A tryptophan on a strand, sharing the site with several phenylalanines, was the most distinctive residue of this surface on an ester cyclase from the Terrabacteria group. The binder was a nanobody, numbered sequentially along its chain. All structures and binding outcomes were computed, and none was tested by experiment.

Target: MGTDIALRFYDVYNRQDVGLLDELLAADYVGEVNGTKIVGAAAAKEFIGAFLAGFPDVQYTVHDVVAQADKVVARWTATATHQGSFAGIEPTGKDVTMLGITIFQVAEGKIRGLWNNWDLFGLLQQLRSS

Starting nanobody: QVQLVESGGGLVQAGGSLRLSCAASGSISSDNVMGWYRQAPGKQRELVAAINNAGRTDYADSVKGRFTISRDNAKNTVYLQMNSLKPGDTAVYYCNLVALPGALFEDYWGQGTQVTVSS

Predicted complex (target, then binder):
């Protein structure tokens, strides 16, 4: 139940459907990505939309899931092609692989929050290498 | 808004040393990447060195063993110690920060500081 809701979150990326966040996120949703808080569904859509603009073909694969109490932990990789501006870097056309772990907090059939830690340094190395 | 203030550039003889500093001010996420890029006349801007808040580093092959990047997280300041300088190191050096200050990924650049290495 909680695992299903958490894993549907990756359909936002895999199907490029930010509108799905209105079904998945609680009214009091707060996400934290590498220490930055993203408060509410509107900010989450803007954040994910900006990522999809840089990487419109991104595909997340979940490798491990661990669930206990109201928490679901997903270890994932994502692959994409750098096709739009990202972090001020103009499209490079490079294929990239991203690694990360997300902890979801699920309450009353909704995602109330998440903590996402992912390898920003590694992505930037891939985009800015020769 | 994030502002980057660079210092430490100048003229130096080949074989000499310089230390660049770049202080970042403003609201910055705890996970960020700071670094130095350089651009010589007629060339593309290239990575020199990068460092994240945990101390993971990356260096261009041309500077490995001669340059050391470091940071002071309490001051949000990155340093580039440049030893054994060569005329080929002559360039404008730019400080760079990539962070998540809000809902968007942002990169920030300093104005650049000239490093000139004479023979």
């Amino acid at each position: 139940m909680g695992t299903d809701i958490a894993l549907r979150f990756y359909d936002v990326y895999n199907r490029q459907d930010v509108g799905l966040l209105d079904e998945l996120l609680a009214a009091d949703y707060v996400g934290e990505v590498n220490g930055t808080k993203i408060v509410g569904a509107a900010a989450a859509k803007e954040f994910i939309g900006a990522f999809l603009a840089g990487f419109p073909d991104v595909q997340y694969t979940v490798h491990d899931v661990v669930a206990q109490a109201d928490k679901v932990v997903a270890r994932w990789t994502a692959t994409a092609t750098h096709q739009g501006s990202f972090a001020g870097i103009e499209p490079t056309g490079k294929d990239v692989t991203m690694l990360g772990i997300t902890i979801f907090q699920v309450a009353e059939g909704k995602i109330r929050g998440l903590w996402n830690n992912w390898d920003l340094f590694g992505l930037l190395q891939q985009l800015r290498s020769s | 808004q994030v502002q980057l203030v660079e210092s430490g550039g100048g003229l130096v003889q080949a074989g000499g040393s310089l230390r660049l500093s770049c202080a970042a001010s403003g609201s910055i996420s705890s996970d960020n990447v700071m670094g130095w890029y350089r651009q010589a006349p007629g060339k593309q801007r290239e990575l020199v060195a990068a460092i994240n808040n945990a101390g993971r580093t990356d260096y261009a092959d041309s500077v490995k063993g001669r340059f050391t990047i470091s940071r002071d997280n309490a001051k949000n300041t990155v340093y580039l110690q440049m030893n054994s300088l060569k005329p080929g190191d002559t360039a404008v050096y730019y400080c760079n920060l990539v962070a998540l200050p809000g809902a968007l990924f942002e990169d920030y650049w300093g104005q650049g500081t000239q490093v000139t290495v004479s023979s």

The binder's CDR1 lay against target Asn34 and Phe121, its CDR2 against Phe121 and Gln125, and its CDR3 against Phe47, Phe86 and Trp118. Each mutant was built on and compared with the template, the best design up to that point.

## Mutant 1

The p.Asp31Lys change was predicted to reduce affinity sharply. Binder Asp31 had packed against and hydrogen-bonded to target Asn34. With the longer, oppositely charged lysine, the complex could not be modelled reliably, leaving the cause uncertain.

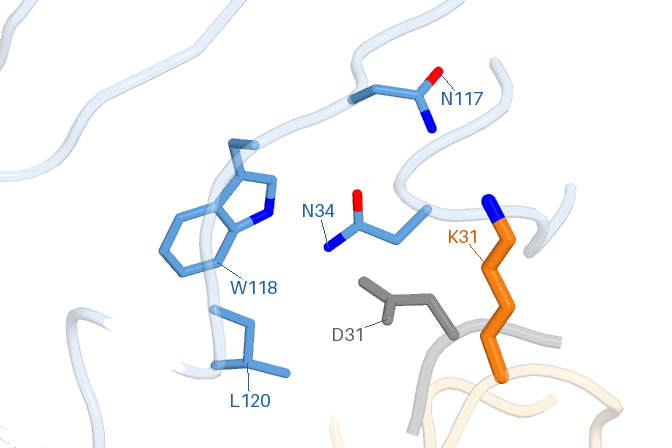
p.Asp31Lys near target Asn34 and Trp118, with the old side chain gray, the new one orange and target residues blue. Only one of the repeated predictions is pictured each time, with dashes for its possible hydrogen bonds; the text follows the consensus of the predictions, so the two can differ.

## Mutant 2

With p.Asp31Tyr + p.Ile51Val, predicted binding got worse. A bulky ring replaced the partner of target Asn34, while binder Ile51 had only grazed target Phe121. No dependable pose emerged, and the two effects could not be separated.

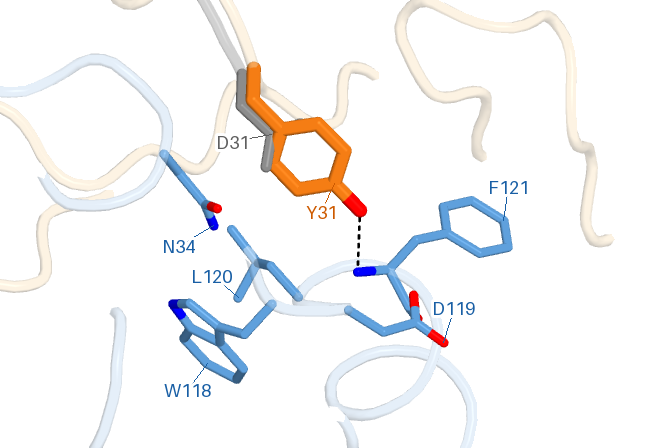
p.Asp31Tyr near target Asn34, Trp118 and Phe121.

## Mutant 3

The p.Asp107Gly change was a large predicted upgrade and became the template. In CDR3, Asp107 had pressed against target Ala87 and Gly88, which glycine only brushed. Binder Arg56 also lost its hydrogen bond to target Gln125. The gain may have come from removing a carboxylate from a loop segment with no positive charge to offset it.

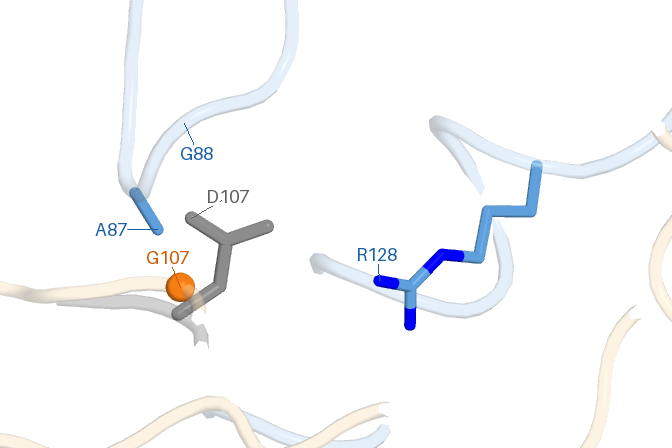
p.Asp107Gly beside target Ala87, Gly88 and Arg128.

## Mutant 4

In p.Val98Lys + p.Leu104Ile, the predicted bond was far weaker than in the template. Binder Val98 had rested on target Ala87 and Leu124, and binder Leu104 on target Glu46. A charge among nonpolar neighbours was a plausible cost, but the mutant had no trustworthy pose and neither change was tested alone.

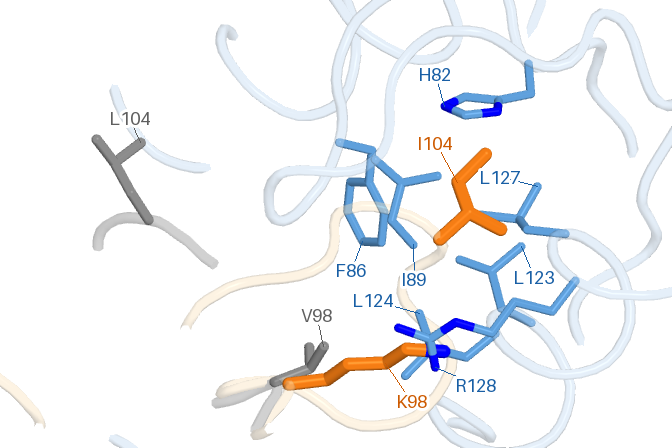
p.Val98Lys + p.Leu104Ile laid onto the earlier pose, with target Phe86, Leu124 and Arg128.

## Mutant 5

Under p.Ser29Asn + p.Gly102Pro, the modelled interaction was strongly disfavoured. Both original residues had skimmed target Thr36. Asn29 now hydrogen-bonded to it, and Pro102 lightly touched target Thr36, Lys37 and Ile38. Binder Leu100 traded target Thr36 for Asn34, and binder Phe105 traded target Leu120 for Phe51. Proline's rigidity may have distorted CDR3, though its effect was not isolated.

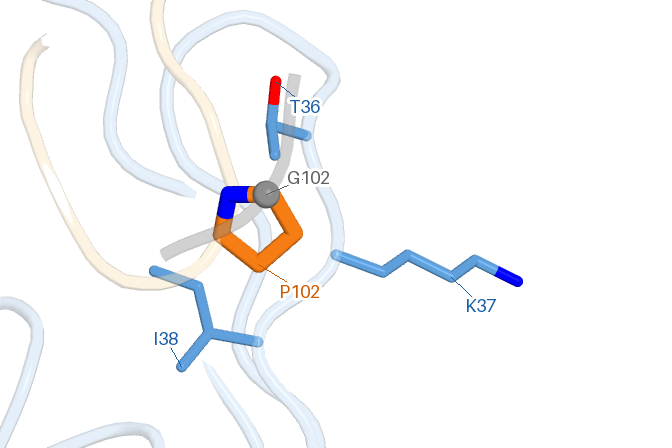
p.Gly102Pro beside target Thr36, Lys37 and Ile38.

## Mutant 6

Once p.Ala103Leu + p.Gly107Ile was introduced, the nanobody was predicted to bind much more weakly. Ala103 had sat on target Glu46, whereas leucine met target Ala43. Ile107 packed against target Ala87 and Gly88. Binder Leu100 left target Thr36 and Phe47, and binder Leu104 left target Glu46, suggesting that added bulk displaced the loop.

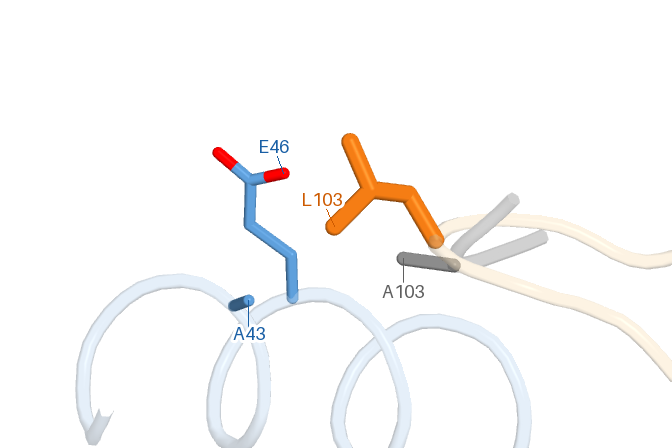
p.Ala103Leu beside target Ala43 and Glu46.

## Mutant 7

The p.Asp31His change was affinity-neutral in the prediction, and the template stayed. Histidine kept the packing on target Asn34 without the hydrogen bond, while binder Arg56 regained its bond to target Gln125. Aspartate's hydrogen bond therefore seemed dispensable, or compensated.

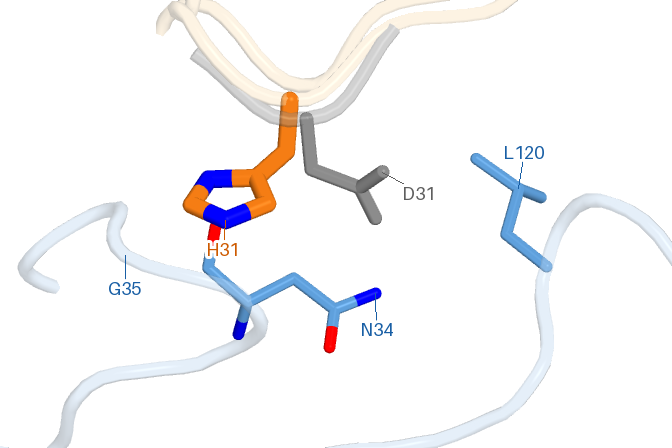
p.Asp31His near target Asn34, Gly35 and Leu120.

## Mutant 8

With p.Asp31Tyr + p.Asn52Gln, computed binding got far worse. Tyr31 touched target Asn34 without hydrogen bonding, and Gln52, like asparagine, lay on target Phe121. Binder Arg56 and Asp58 gained polar links to target Gln125 and Arg128, respectively. However, binder Tyr37 lost its bond to Arg128, and binder Leu100 and Phe105 left target Val33 and Leu120. The larger side chains may have unsettled the fit.

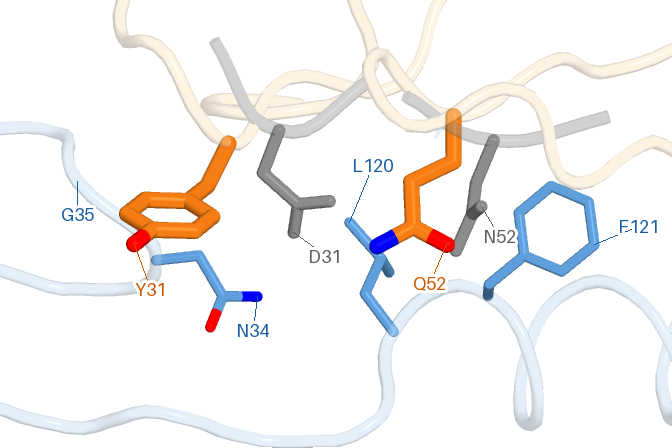
p.Asp31Tyr + p.Asn52Gln near target Asn34, Leu120 and Phe121.

## Mutant 9

The p.Ser30Gly + p.Gly107Ile pair amounted to a neutral predicted change and was not kept. Position 30 stayed peripheral, Ile107 again packed on target Ala87 and Gly88, and binder Asp31 gained a backbone hydrogen bond with target Asn34. Isoleucine's tolerance here pointed toward Leu103 as the likelier problem in mutant 6.

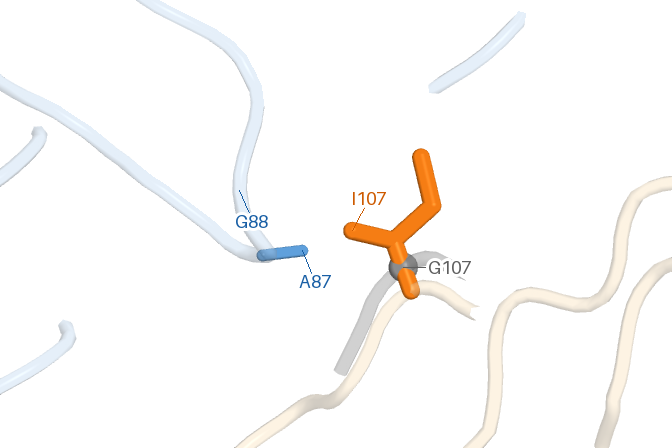
p.Gly107Ile beside target Ala87 and Gly88.

## Mutant 10

In p.Ser30Ile + p.Phe105Tyr, the predicted bond was stronger, making this the template. Ser30 had grazed target Asn34 and Gly35, and isoleucine made no lasting contact. Tyr105 kept phenylalanine's packing on target Phe47, Phe86, Ala87, Trp118 and Leu120 and added a hydrogen bond to Trp118. A ring that also offered a polar partner was the likelier source of the gain, though it was not isolated.

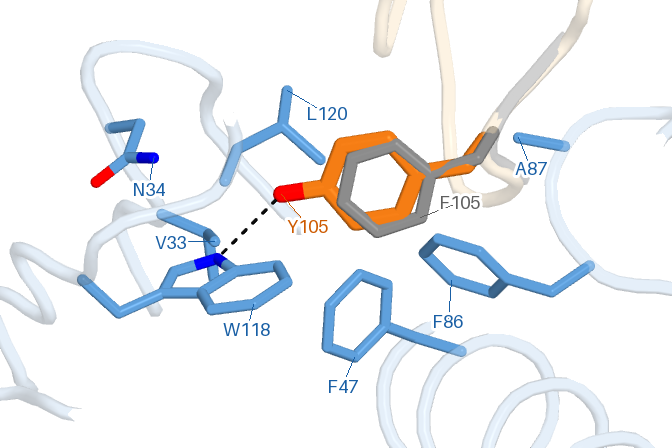
p.Phe105Tyr among target Phe47, Phe86, Trp118 and Leu120.

## Mutant 11

Under p.Val33Ala, the computed interaction was disfavoured. Binder Val33 had spanned target Phe121 and Leu124, but alanine reached only Phe121. The pose shifted, with binder Asp31 leaving target Asn34 and framework Leu47 bonding to target Gly88 and Arg128. Valine's two methyl groups apparently helped seat the binder on this nonpolar helix face.

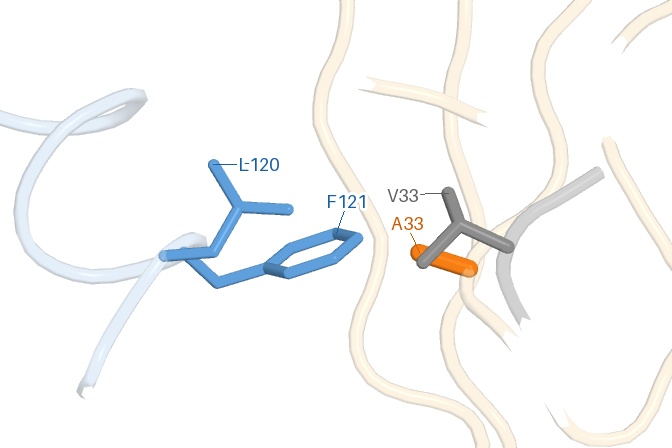
p.Val33Ala near target Leu120 and Phe121, with the old binder laid onto the new pose.

## Mutant 12

Once p.Asp31Pro + p.Gly107Asp was introduced, predicted binding became much weaker, with no credible pose. In the template, Asp31 had hydrogen-bonded to target Asn34, and Gly107 had made a backbone hydrogen bond with target Ala87. Restoring aspartate reversed an earlier gain, and proline may also have strained CDR1.

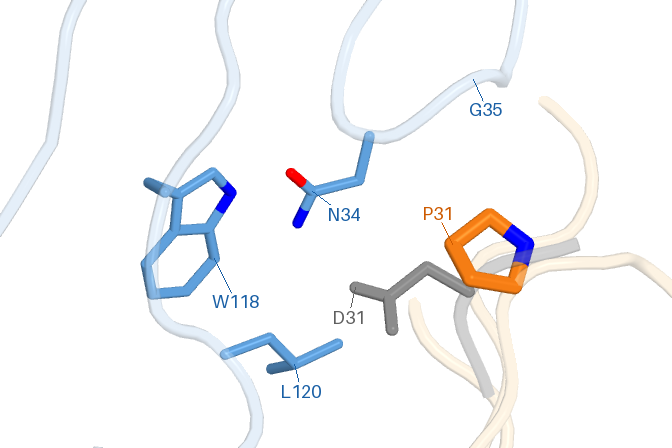
p.Asp31Pro near target Asn34, Gly35 and Trp118.

## Mutant 13

The p.Tyr105Leu change was predicted to reduce affinity greatly. Leucine held none of tyrosine's contacts in the pocket around target Phe47, Phe86 and Trp118. The binder moved, its Asp31 losing target Asn34 and its Val33 exchanging target Leu124 for Leu120. Hydrophobicity alone seemed insufficient without the ring's reach and flat face.

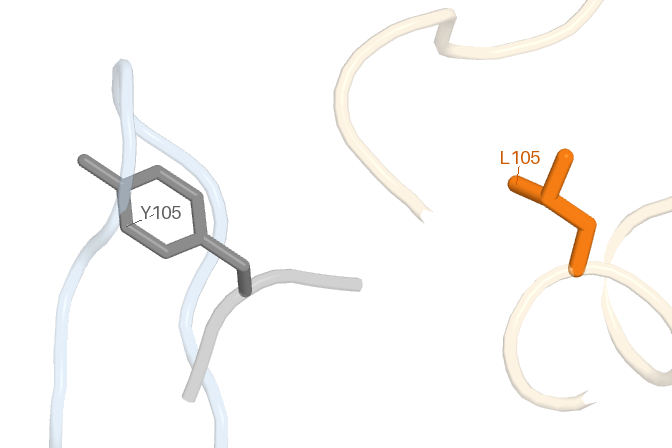
p.Tyr105Leu, with the old binder laid onto the new pose and no target residue close enough to draw.

## Mutant 14

With p.Arg56Phe, predicted binding stayed about where it was, as did the template. Phenylalanine kept arginine's packing on target Phe121 but gave up the salt bridge to target Asp119, and binder Asp58 lost its hydrogen bond to target Gln125. Aromatic packing may have offset those losses.

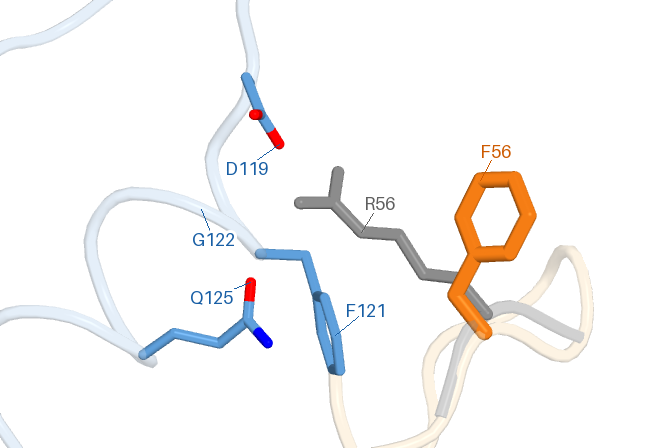
p.Arg56Phe near target Asp119, Phe121 and Gln125.

## Mutant 15

The p.Asp31Tyr + p.Val98Trp pair was a large predicted downgrade. Tyr31 lost hold of target Asn34, while Trp98 added target Leu120 to valine's contacts with Ala87 and Leu124. In the shifted pose, binder Val33 left target Leu124, and binder Tyr37 and Leu47 stopped packing on target Arg128. Either large ring could have pushed the binder aside.

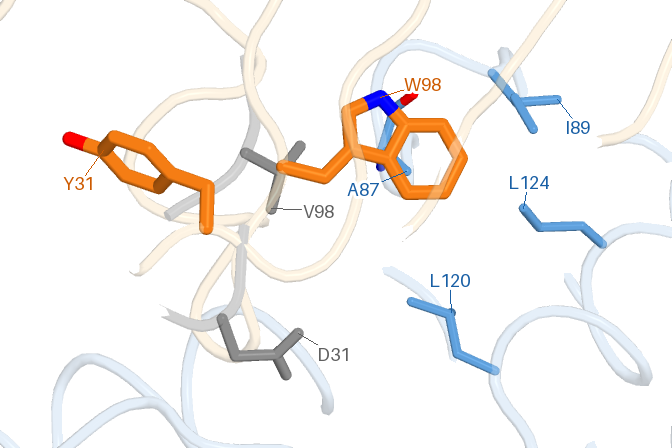
p.Asp31Tyr + p.Val98Trp near target Ala87, Leu120 and Leu124, with the old binder laid onto the new pose.

## Mutant 16

In p.Tyr105Val + p.Glu106Trp, the modelled bond was far weaker than in the template. Val105 made no stable contact. Trp106, replacing a glutamate that had only brushed target Ala87, took over the packing on target Phe47, Phe86, Ala87 and Trp118. It lacked tyrosine's hydrogen bond, and binder Ala103 left target Glu46. A ring supplied from the neighbouring position appeared to be a poor substitute.

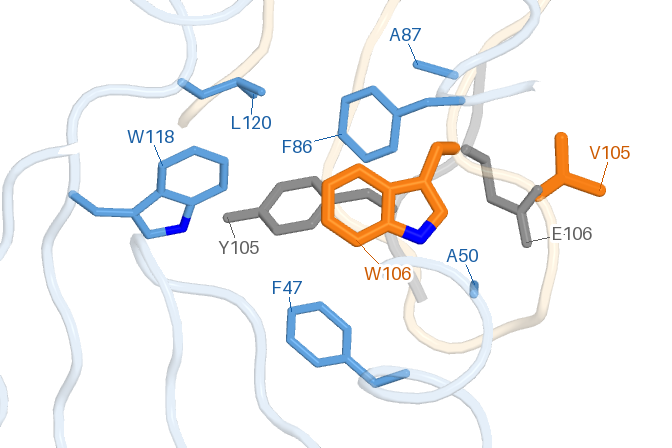
p.Tyr105Val + p.Glu106Trp near target Phe47, Phe86 and Trp118, with the old binder laid onto the new pose.

## Mutant 17

Under p.Asp58Glu + p.Pro101Ile, the predicted interaction was favoured, and both changes were kept. Glu58 retained the packing on target Phe121 and Gln125, exchanging aspartate's hydrogen bond to Gln125 for a salt bridge with target Arg128. Neither residue at binder position 101 made steady contact. Binder Ala103 gained target Phe47, while binder Leu100 lost its backbone bond to target Thr36 and binder Tyr37 its packing on Arg128. Glutamate's longer reach or a freer CDR3 could have explained the gain.

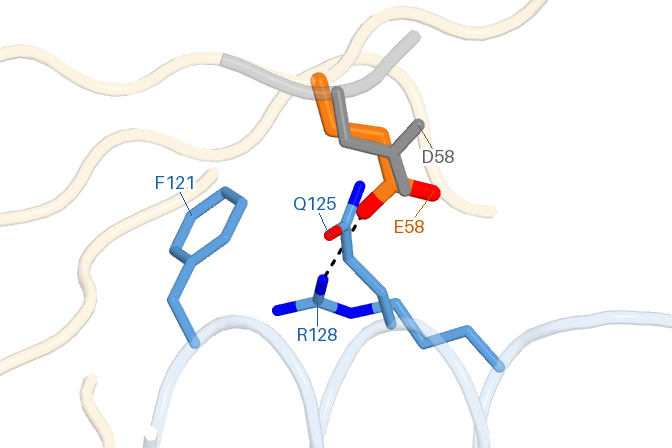
p.Asp58Glu beside target Phe121, Gln125 and Arg128.

## What the target wanted

Mutant 17 was the best design overall, carrying p.Ser30Ile + p.Asp58Glu + p.Pro101Ile + p.Phe105Tyr + p.Asp107Gly. Its interface was modelled confidently, and its predicted binding was far better than at the start.

Final nanobody: QVQLVESGGGLVQAGGSLRLSCAASGSISIDNVMGWYRQAPGKQRELVAAINNAGRTEYADSVKGRFTISRDNAKNTVYLQMNSLKPGDTAVYYCNLVALIGALYEGYWGQGTQVTVSS

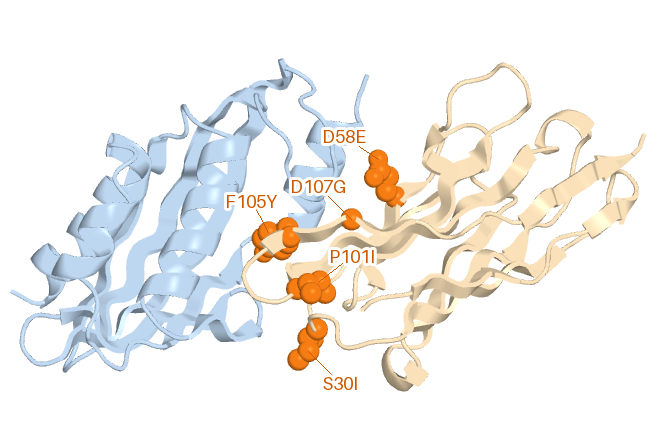
The final complex, with the target pale blue, the binder pale orange and side chains differing from the start as orange spheres.

The predictions favoured an aromatic residue at binder position 105, with tyrosine both filling the pocket of target Phe47, Phe86 and Trp118 and hydrogen-bonding to the tryptophan. They favoured valines at binder positions 33 and 98 against target Leu124 and its neighbours, and glycine at 107 beside target Ala87. Glutamate at binder position 58, paired with target Arg128, had support only within a double change. Binder position 56 accepted arginine or phenylalanine over target Phe121, and position 31 accepted aspartate or histidine against target Asn34.

On the binder, the predictions argued against aliphatic residues at 105, alanine at 33, aspartate at 107 and lysine at 31. Tyrosine or proline at 31, charge or bulk at 98, proline at 102 and leucine at 103 were also suspect, although each appeared only alongside another change.